# Designing a nanobody against a Rhodococcus AMIN-like protein

The surface this nanobody covers is a patch of beta strands and neighbouring loops on an AMIN-like domain-containing protein from Rhodococcus. Every structure and binding outcome here is a model's prediction, and none is measured.

The target, possibly one domain of the full protein: MTDIRIGRHEGFDRVVYELGGTGTPGWRVEYVDEAVQDGSGRSIPMSGNGILQVLIDGSAYPFDSGVEGYAGPNPLPGEPGGVVTEVNGALVFEGVTQSFIGVTRPDLPFTVSSLSGPTRVVVDIAR

The starting nanobody: QVQLQESGGGLVQPGGSLRLSCAASGTIDDNVSLGWYRQAPGKERELVASINGDGIAKYAESVEGRFTISRDNVKNTLYLQMNSLKPEDTAMYYCRDFLWRSWGQGTQVTVSS

Here is the predicted structure of the unmutated complex.
């Protein structure tokens, strides 16, 4: 993983996970009650009233564990006035990158897509 | 959510072969990596082989050249062909979808003379 970005758009906030390498990413995004870090089992405090767990396959070598998947700011703060409060993590465990998105309200609708050139996983959270 | 179940383990002599199977209860996402792990008594669980959505396989150094991972997305099945088995391959073997975080019961492989 080479970059994580947060942006405000008309009607939604967008979180972009930019991946290194090639191939089609696998992903799983879902609301969770608690941000539990892979491997350690530690609970990560998150701002806001909802937490999306983002899991990305293909963003690291399958034999990696316990490494940071992203060297930029952590947590990455959301835009003022947006629904994304922060992005926390990209910790790699057993070849899967784990990230958490804090949101202002629980159960905000979201969509997930992927793009090429470079490979990206995009999470849009409705405002 | 996909549930996975391992089979094909057993007792085999050194130099023998076994083929492990991992059946899925639903459709496996073609883009998700799948893997085989093993855990020997008193040791940590280790990744043995993986195969990504493009069919590219990677192996632990200790098994490369002897084990072959493959997937059949039509049958929703993951396989591990294990050849030239050694006593050090004795372990409980588990399959895993890398995005789901549960473990099955595993299948025991025992290599002894």
């Amino acid at each position: 993983m080479t970059d994580i970005r947060i942006g405000r758009h008309e009607g939604f906030d967008r979180v972009v996970y930019e991946l290194g390498g090639t191939g089609t990413p696998g992903w799983r995004v879902e609301y969770v009650d608690e941000a539990v870090q892979d491997g350690s089992g530690r609970s990560i405090p998150m701002s806001g009233n909802g937490i999306l767990q983002v899991l990305i396959d293909g963003s690291a070598y399958p034999f990696d564990s316990g490494v940071e998947g992203y060297a930029g700011p952590n947590p990455l703060p959301g835009e003022p006035g947006g629904v994304v409060t922060e992005v926390n993590g990209a910790l790699v465990f057993e070849g899967v990158t784990q990230s958490f998105i804090g949101v202002t309200r629980p159960d905000l609708p979201f969509t997930v897509s992927s793009l090429s050139g470079p490979t990206r996983v995009v999470v849009d959270i409705a405002r | 959510q996909v549930q996975l179940q391992e089979s094909g383990g057993g007792l085999v002599q050194p130099g023998g072969s076994l083929r492990l199977s991992c059946a899925a209860s639903g459709t496996i996402d073609d883009n998700v990596s799948l893997g085989w792990y093993r855990q020997a008594p008193g040791k940590e669980r280790e990744l043995v082989a993986s195969i990504n959505g493009d069919g590219i396989a990677k192996y632990a150094e200790s098994v490369e050249g002897r084990f072959t991972i493959s997937r059949d997305n039509v049958k929703n099945t993951l396989y591990l062909q294990m050849n030239s088995l050694k006593p050090e391959d004795t372990a409980m073997y588990y399959c895993r979808d890398f995005l789901w975080r549960s473990w099955g019961q595993g299948t025991q492989v025992t290599v002894s003379s």

Numbering runs sequentially along each chain, not by an antibody scheme. Each round makes one or more swaps in the template, the best nanobody so far, and is judged against it.

Round 1. What happens if we swap serine 33 to aspartate in CDR1, the first binding loop? Result: predicted affinity decreases. A small hydroxyl side chain becomes a charged one, but the model places neither the starting nanobody nor the variant reliably, so contacts cannot explain the drop.

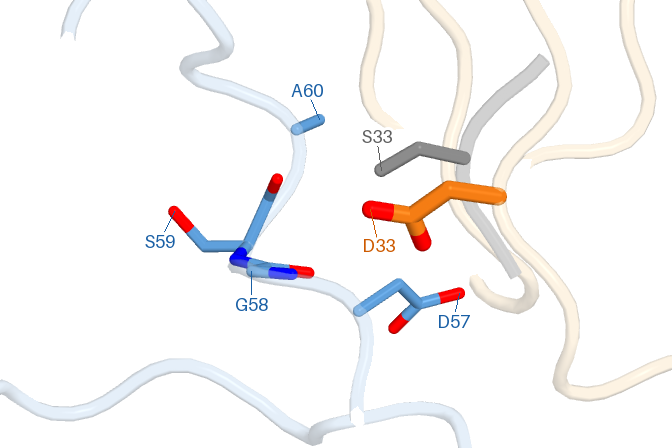
Serine 33 to aspartate, with the old side chain gray, the new one orange, and target Asp57, Gly58, Ser59 and Ala60 blue. In every panel, a dashed line is a polar contact in that particular model; only those that persist from model to model count as bonds in the text.

Round 2. What about leucine 99 to tryptophan with arginine 101 to asparagine, both in CDR3? Result: predicted binding is reduced. The loop gains bulk and loses a positive charge. Its position on the target remains uncertain, and we cannot separate the two effects.

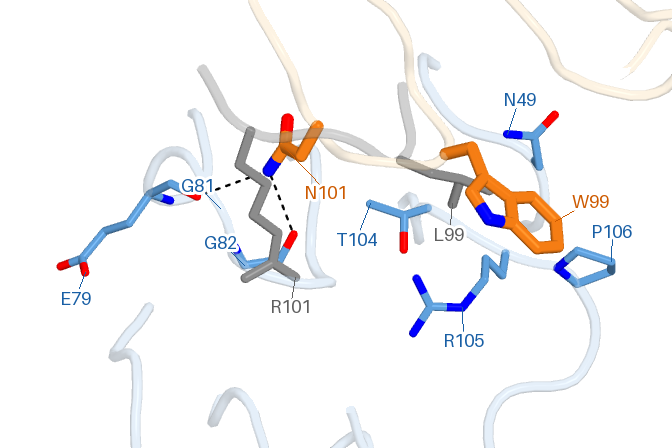
Leucine 99 to tryptophan and arginine 101 to asparagine near target Asn49, Glu79 and Arg105, with the old binder overlaid on the new pose.

Round 3. And leucine 99 to aspartate, alone? Result: the swap is predicted to be harmful. This may reflect a need for a hydrophobic side chain here, though there is no trustworthy complex to check. The starting nanobody remains the template.

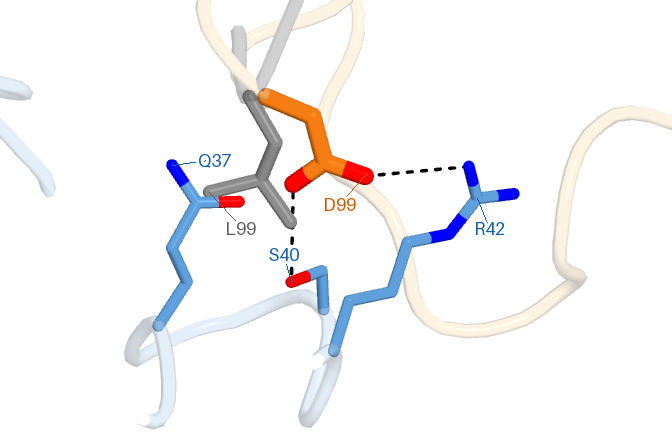
Leucine 99 to aspartate near target Gln37, Ser40 and Arg42, with the old binder overlaid on the new pose.

Round 4. Suppose we pair valine 32 to arginine in CDR1 with lysine 58 to glutamate in CDR2? Result: predicted affinity increases, and both swaps enter the template. The nanobody now takes a definite position, with its Glu58 against target Tyr61 and Phe63 and its Arg32 just grazing target Asp57. Reversing the charge at 58 may suit those rings, whose edges are weakly positive, but either swap could be responsible.

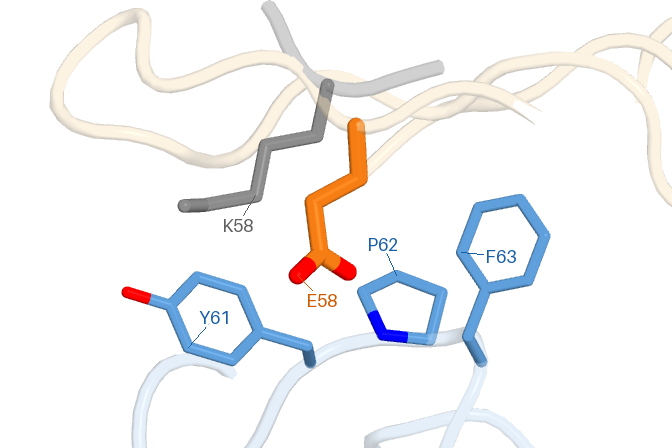
Lysine 58 to glutamate, beside target Tyr61, Pro62 and Phe63.

Round 5. What follows from serine 33 to alanine, with aspartate 54 to serine in CDR2? Result: the variant is less likely to bind, by the model. Binder Ser33 hydrogen-bonds to target Asp57 through both backbone and side chain, whereas alanine keeps the backbone bond and otherwise just rests against it. Binder position 54 makes no lasting contact either way. The missing hydroxyl is therefore the likelier cause, despite new packing between binder Leu99 and target Asp57.

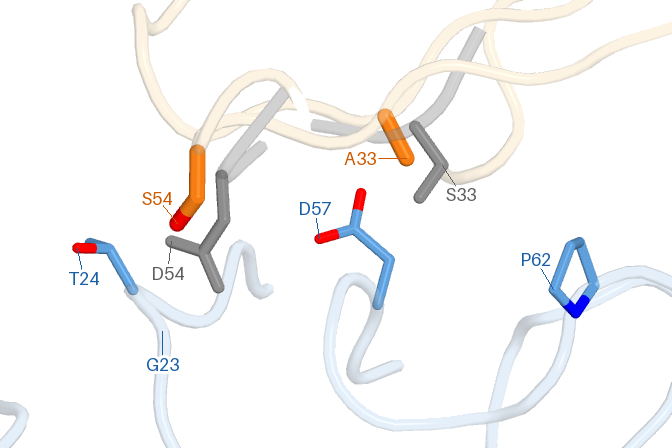
Serine 33 to alanine and aspartate 54 to serine, with target Gly23, Thr24, Asp57 and Pro62.

Round 6. How do arginine 32 to asparagine and aspartate 54 to isoleucine fare? Result: predicted affinity decreases sharply, and the model can no longer place the nanobody reliably. In the template, Arg32 only brushes target Asp57 and Asp54 has no steady partner. Two charges are removed, but direct contacts do not explain so large a loss.

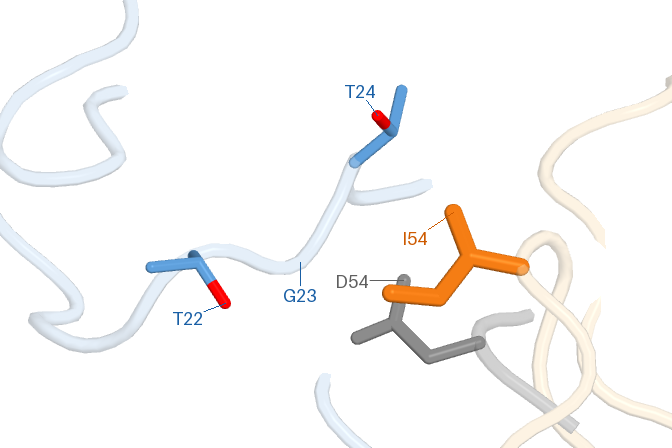
Aspartate 54 to isoleucine, near target Thr22, Gly23 and Thr24.

Round 7. What would you expect of asparagine 52 to phenylalanine in CDR2, with tryptophan 100 to asparagine in CDR3? Result: predicted binding is greatly reduced, leaving no dependable complex. The template's Trp100 lies against target Arg28, and its Asn52 skims target Tyr61. Losing the broad ring beside the arginine could matter, as could crowding a new ring in at 52.

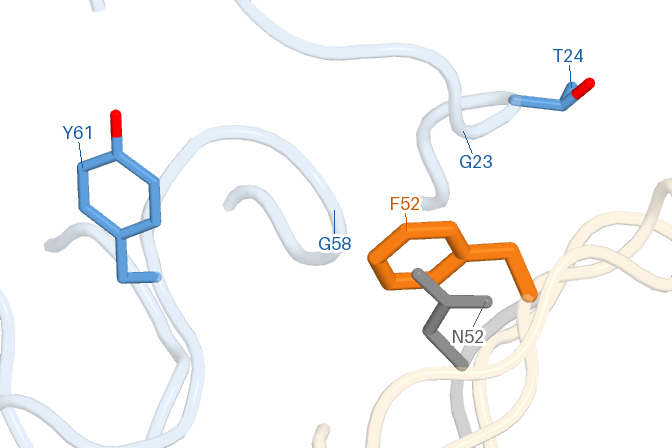
Asparagine 52 to phenylalanine, with target Gly23, Thr24, Gly58 and Tyr61.

Round 8. What if all three loops change, through serine 33 to asparagine, tyrosine 59 to leucine and phenylalanine 98 to serine? Result: the combination is predicted to be very harmful, and the placement becomes uncertain. It alters the serine bonded to target Asp57, removes a ring resting on target Pro62 and Glu94, and changes a faint contact with target Phe63. The first two look costlier, but none is isolated.

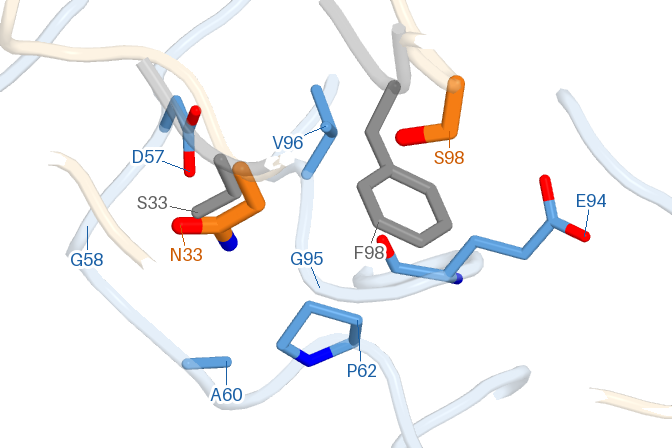
Serine 33 to asparagine and phenylalanine 98 to serine, overlaid on the template's pose near target Asp57, Pro62, Glu94 and Val96.

Round 9. Where do glutamate 58 to methionine and leucine 99 to tryptophan take us? Result: by the model, the nanobody is far less likely to bind, and it finds no settled position. The template's Leu99 nestles among target Gly26, Trp27, Arg28 and Leu55, where tryptophan may be too large. Methionine also removes the carboxylate beside target Tyr61 and Phe63.

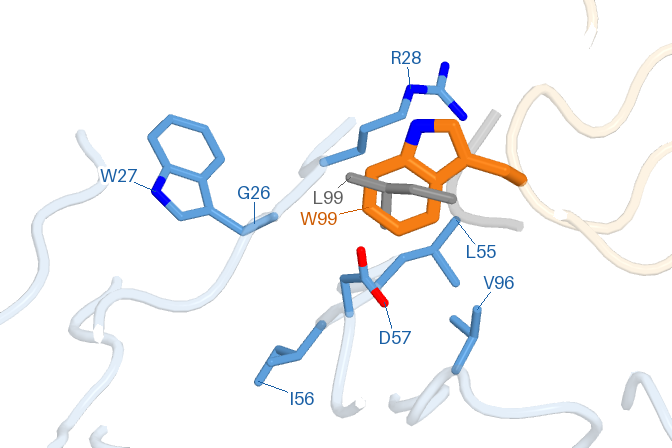
Leucine 99 to tryptophan, among target Gly26, Trp27, Arg28 and Leu55.

Round 10. What does tyrosine 59 to methionine do in CDR2? Result: predicted binding is improved, and Met59 joins the template. The old ring and the new flexible chain both make only glancing contact with target Phe63, so the contacts leave this gain unexplained.

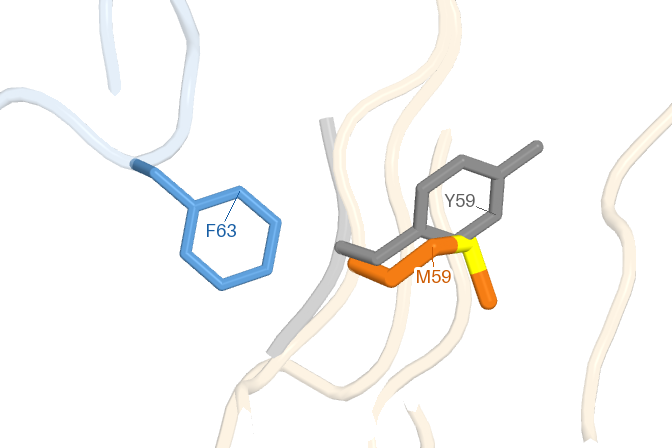
Tyrosine 59 to methionine, near target Phe63.

Round 11. How about tryptophan 100 to aspartate? Result: predicted affinity decreases. Binder Trp100 packs against target Arg28 and makes a backbone hydrogen bond to it, while aspartate hardly reaches it despite the complementary charge. Binder Leu99 now makes a backbone bond to that arginine, and binder Glu58 and Phe98 gain packing. However, the bond from binder Tyr37 to target Glu94 goes, as does packing by binder Ser33 and Ser50. The losses apparently outweigh the gains.

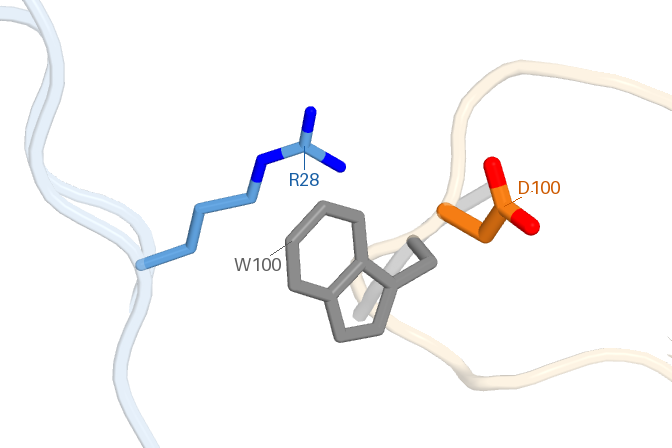
Tryptophan 100 to aspartate, beside target Arg28.

Round 12. What comes of leucine 99 to methionine? Result: predicted affinity decreases steeply, and no reliable complex forms in the model. Methionine is hydrophobic and similar in size, but unbranched and more flexible. Since this swap stands alone, it suggests that target Gly26, Trp27, Arg28 and Leu55 favor leucine's particular shape.

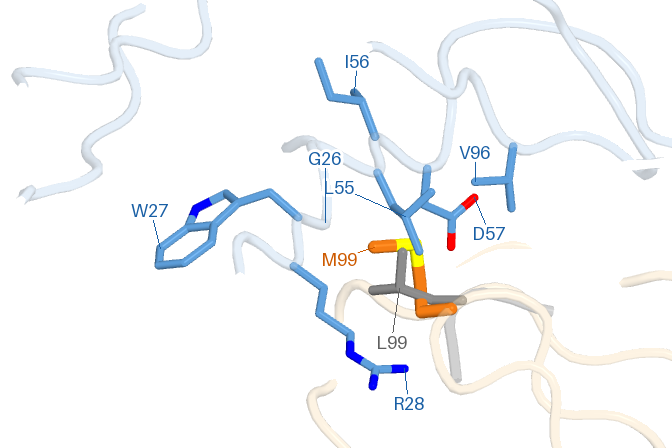
Leucine 99 to methionine, among target Gly26, Trp27, Arg28 and Leu55.

Round 13. Suppose we combine asparagine 52 to tyrosine with phenylalanine 98 to tryptophan? Result: predicted binding is strongly reduced, with the nanobody's position in doubt. Both side chains grow, one near target Tyr61 and the other against target Pro62 and Glu94. Crowding at either site is plausible.

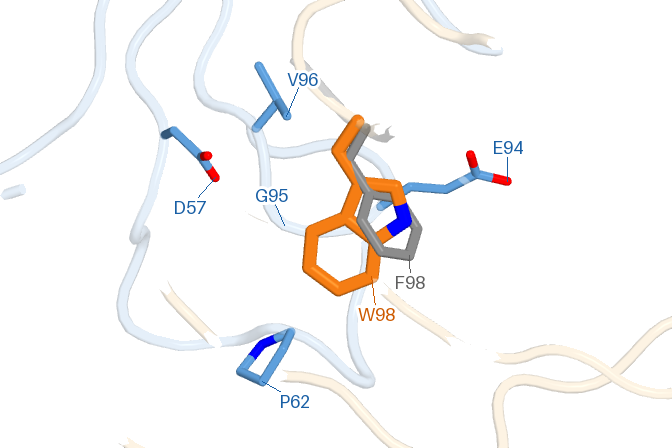
Phenylalanine 98 to tryptophan, with target Asp57, Pro62, Glu94 and Val96.

Round 14. What of methionine 59 to tyrosine, phenylalanine 98 to valine and tryptophan 100 to aspartate together? Result: the set is predicted to be helpful, and all three enter the template. Binder Val98 sits against target Asp57 and Val96, rather than the ring's partners Pro62 and Glu94. Binder Asp100 now forms a salt bridge with target Arg28, while the restored Tyr59 only brushes target Tyr61 and Phe63. The nanobody's framework Leu47 gains packing and a backbone hydrogen bond with target Glu94, as its Tyr37 loses its bond there and CDR1 sheds some packing. Tyr59 and Asp100 each fare worse in single comparisons, so the smaller valine may let the interface resettle and the charges meet, though it is never tested alone.

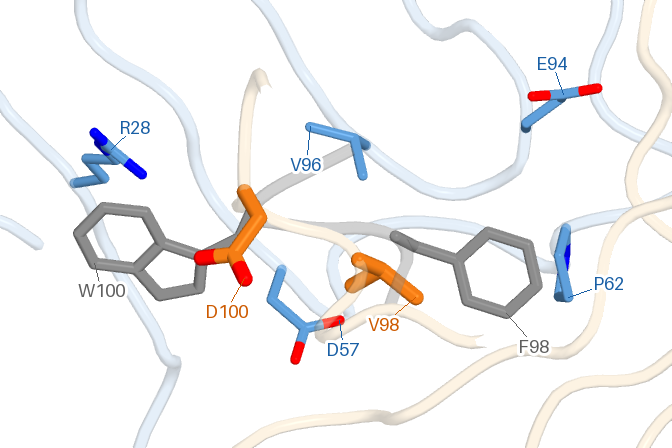
Phenylalanine 98 to valine and tryptophan 100 to aspartate, with target Arg28, Asp57, Pro62, Glu94 and Val96.

Round 15. What happens with glutamate 58 to asparagine, tyrosine 59 to leucine and aspartate 100 to serine? Result: predicted affinity decreases greatly. Binder Glu58 hydrogen-bonds to target Tyr61 and lies along the loop through Phe63, whereas the shorter asparagine bonds to the backbone of target Ser59. Binder Leu59 has no steady contact, and binder Ala60 leaves target Phe63. Serine cannot keep the salt bridge to target Arg28, so two regions lose contacts at once.

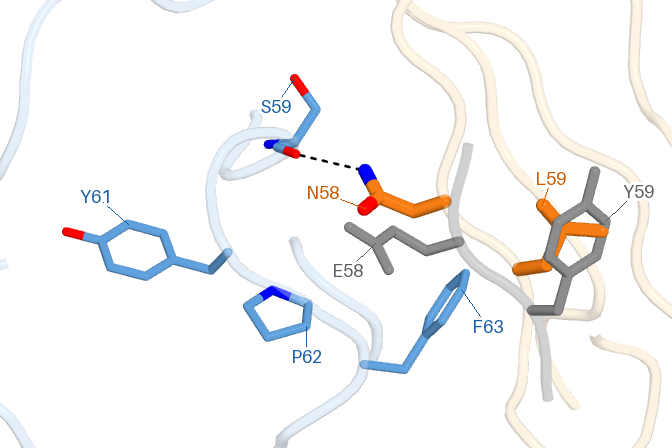
Glutamate 58 to asparagine and tyrosine 59 to leucine, with target Ser59, Tyr61, Pro62 and Phe63.

Round 16. And tyrosine 59 to valine, alone? Result: the nanobody is more likely to bind, by the model, and Val59 is carried forward. Tyrosine grazes target Tyr61 and Phe63, and valine only Phe63. No new contact at this position explains the gain. As with methionine, the effect may be indirect, through how CDR2 sits.

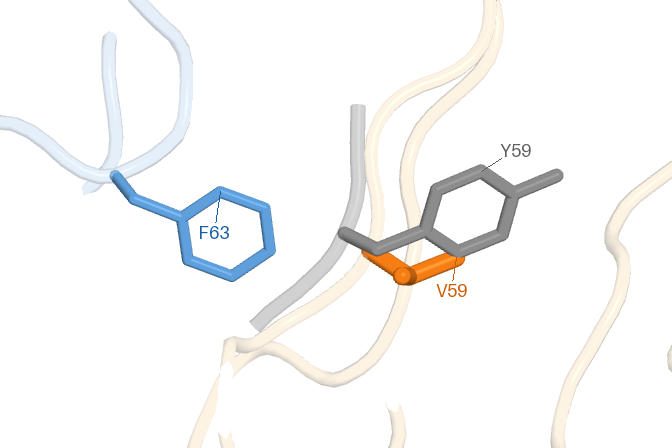
Tyrosine 59 to valine, near target Phe63.

Round 17. How do asparagine 31 to leucine, glutamate 58 to methionine and valine 98 to tyrosine fare? Result: they are predicted to be very harmful, and the complex becomes ill defined. The template's Asn31, in CDR1, rests on target Thr24, its Glu58 on the target's aromatic loop, and its Val98 on target Asp57 and Val96. A ring at 98 may undo the closer fit, but the other swaps could contribute.

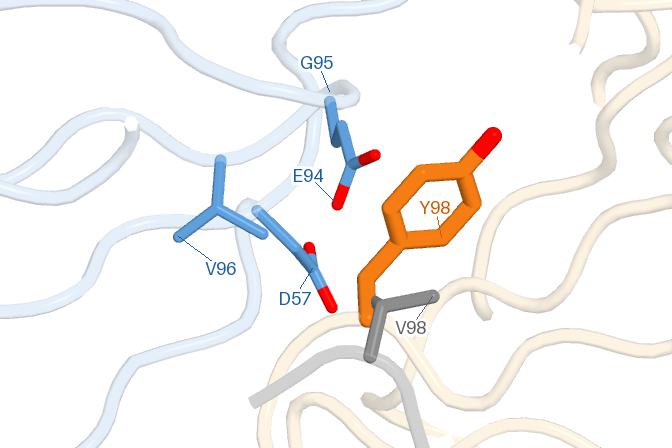
Valine 98 to tyrosine, with target Asp57, Glu94, Gly95 and Val96.

Round 18. What about asparagine 31 to leucine, serine 50 to glutamate and leucine 99 to histidine? Result: predicted binding is much reduced, with no convincing placement. Besides altering the contact with target Thr24, this puts a long, charged side chain where CDR2's small serine meets target Pro62. A polar ring also replaces the leucine, whose contacts now extend to target Asp57 and Val96. Any of these could be costly.

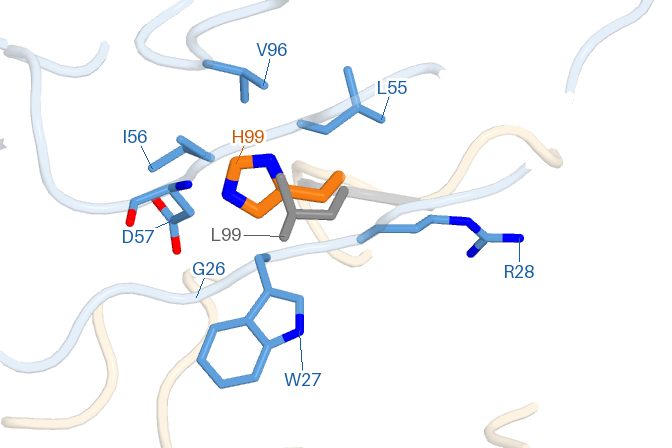
Leucine 99 to histidine, overlaid on the template's pose among target Trp27, Arg28, Leu55, Asp57 and Val96.

Round 19. What would you expect from serine 33 to threonine, leucine 99 to tryptophan and aspartate 100 to serine? Result: by the model, binding is far less likely and the arrangement uncertain. Threonine adds a methyl beside the hydrogen bonds to target Asp57, tryptophan may overfill the leucine's site, and serine removes the charge paired with target Arg28. Their shares cannot be separated.

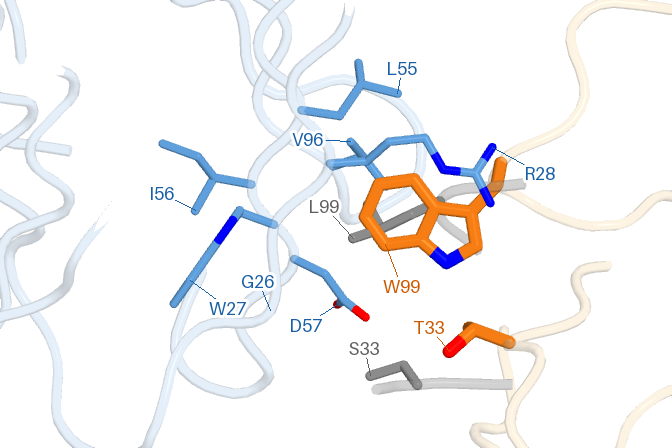
Leucine 99 to tryptophan and serine 33 to threonine, with target Trp27, Arg28, Leu55, Asp57 and Val96.

The best design is the template from round 16, with a confidently modelled interface and predicted binding far above the start. It carries valine 32 to arginine, lysine 58 to glutamate, tyrosine 59 to valine, phenylalanine 98 to valine and tryptophan 100 to aspartate.

Its sequence: QVQLQESGGGLVQPGGSLRLSCAASGTIDDNRSLGWYRQAPGKERELVASINGDGIAEVAESVEGRFTISRDNVKNTLYLQMNSLKPEDTAMYYCRDVLDRSWGQGTQVTVSS

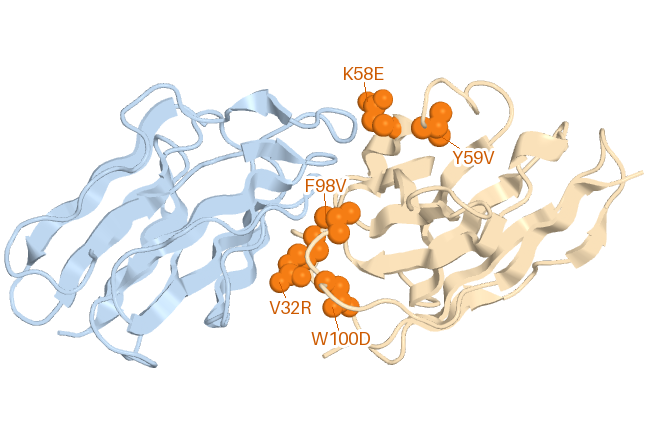
The whole final complex, with the target pale blue, the binder pale orange, and side chains that differ from the start as orange spheres.

So what does this target want from a binder? On the strands, the predictions favor leucine at binder position 99, fitted against target Gly26, Trp27, Arg28, Leu55, Asp57 and Val96. Beside it they favor a compact Val98 together with Asp100, which in that setting pairs with target Arg28. Binder Arg101 adds a salt bridge to target Asp38, and the small hydroxyl of binder Ser33 bonds to target Asp57.

Along the target's Tyr61, Pro62 and Phe63, they favor binder Glu58, supported by Leu47, Ser50 and Ala60. At binder position 59, valine or methionine is preferred to tyrosine despite little direct contact.

The predictions argue against replacing binder Leu99, even with methionine, and against introducing Asp100 while Phe98 remains. With less certainty, because most of these swaps come in groups, they also discourage replacing binder Ser33 or Glu58, putting a ring at 52, enlarging 98, or trading Asp100 for serine.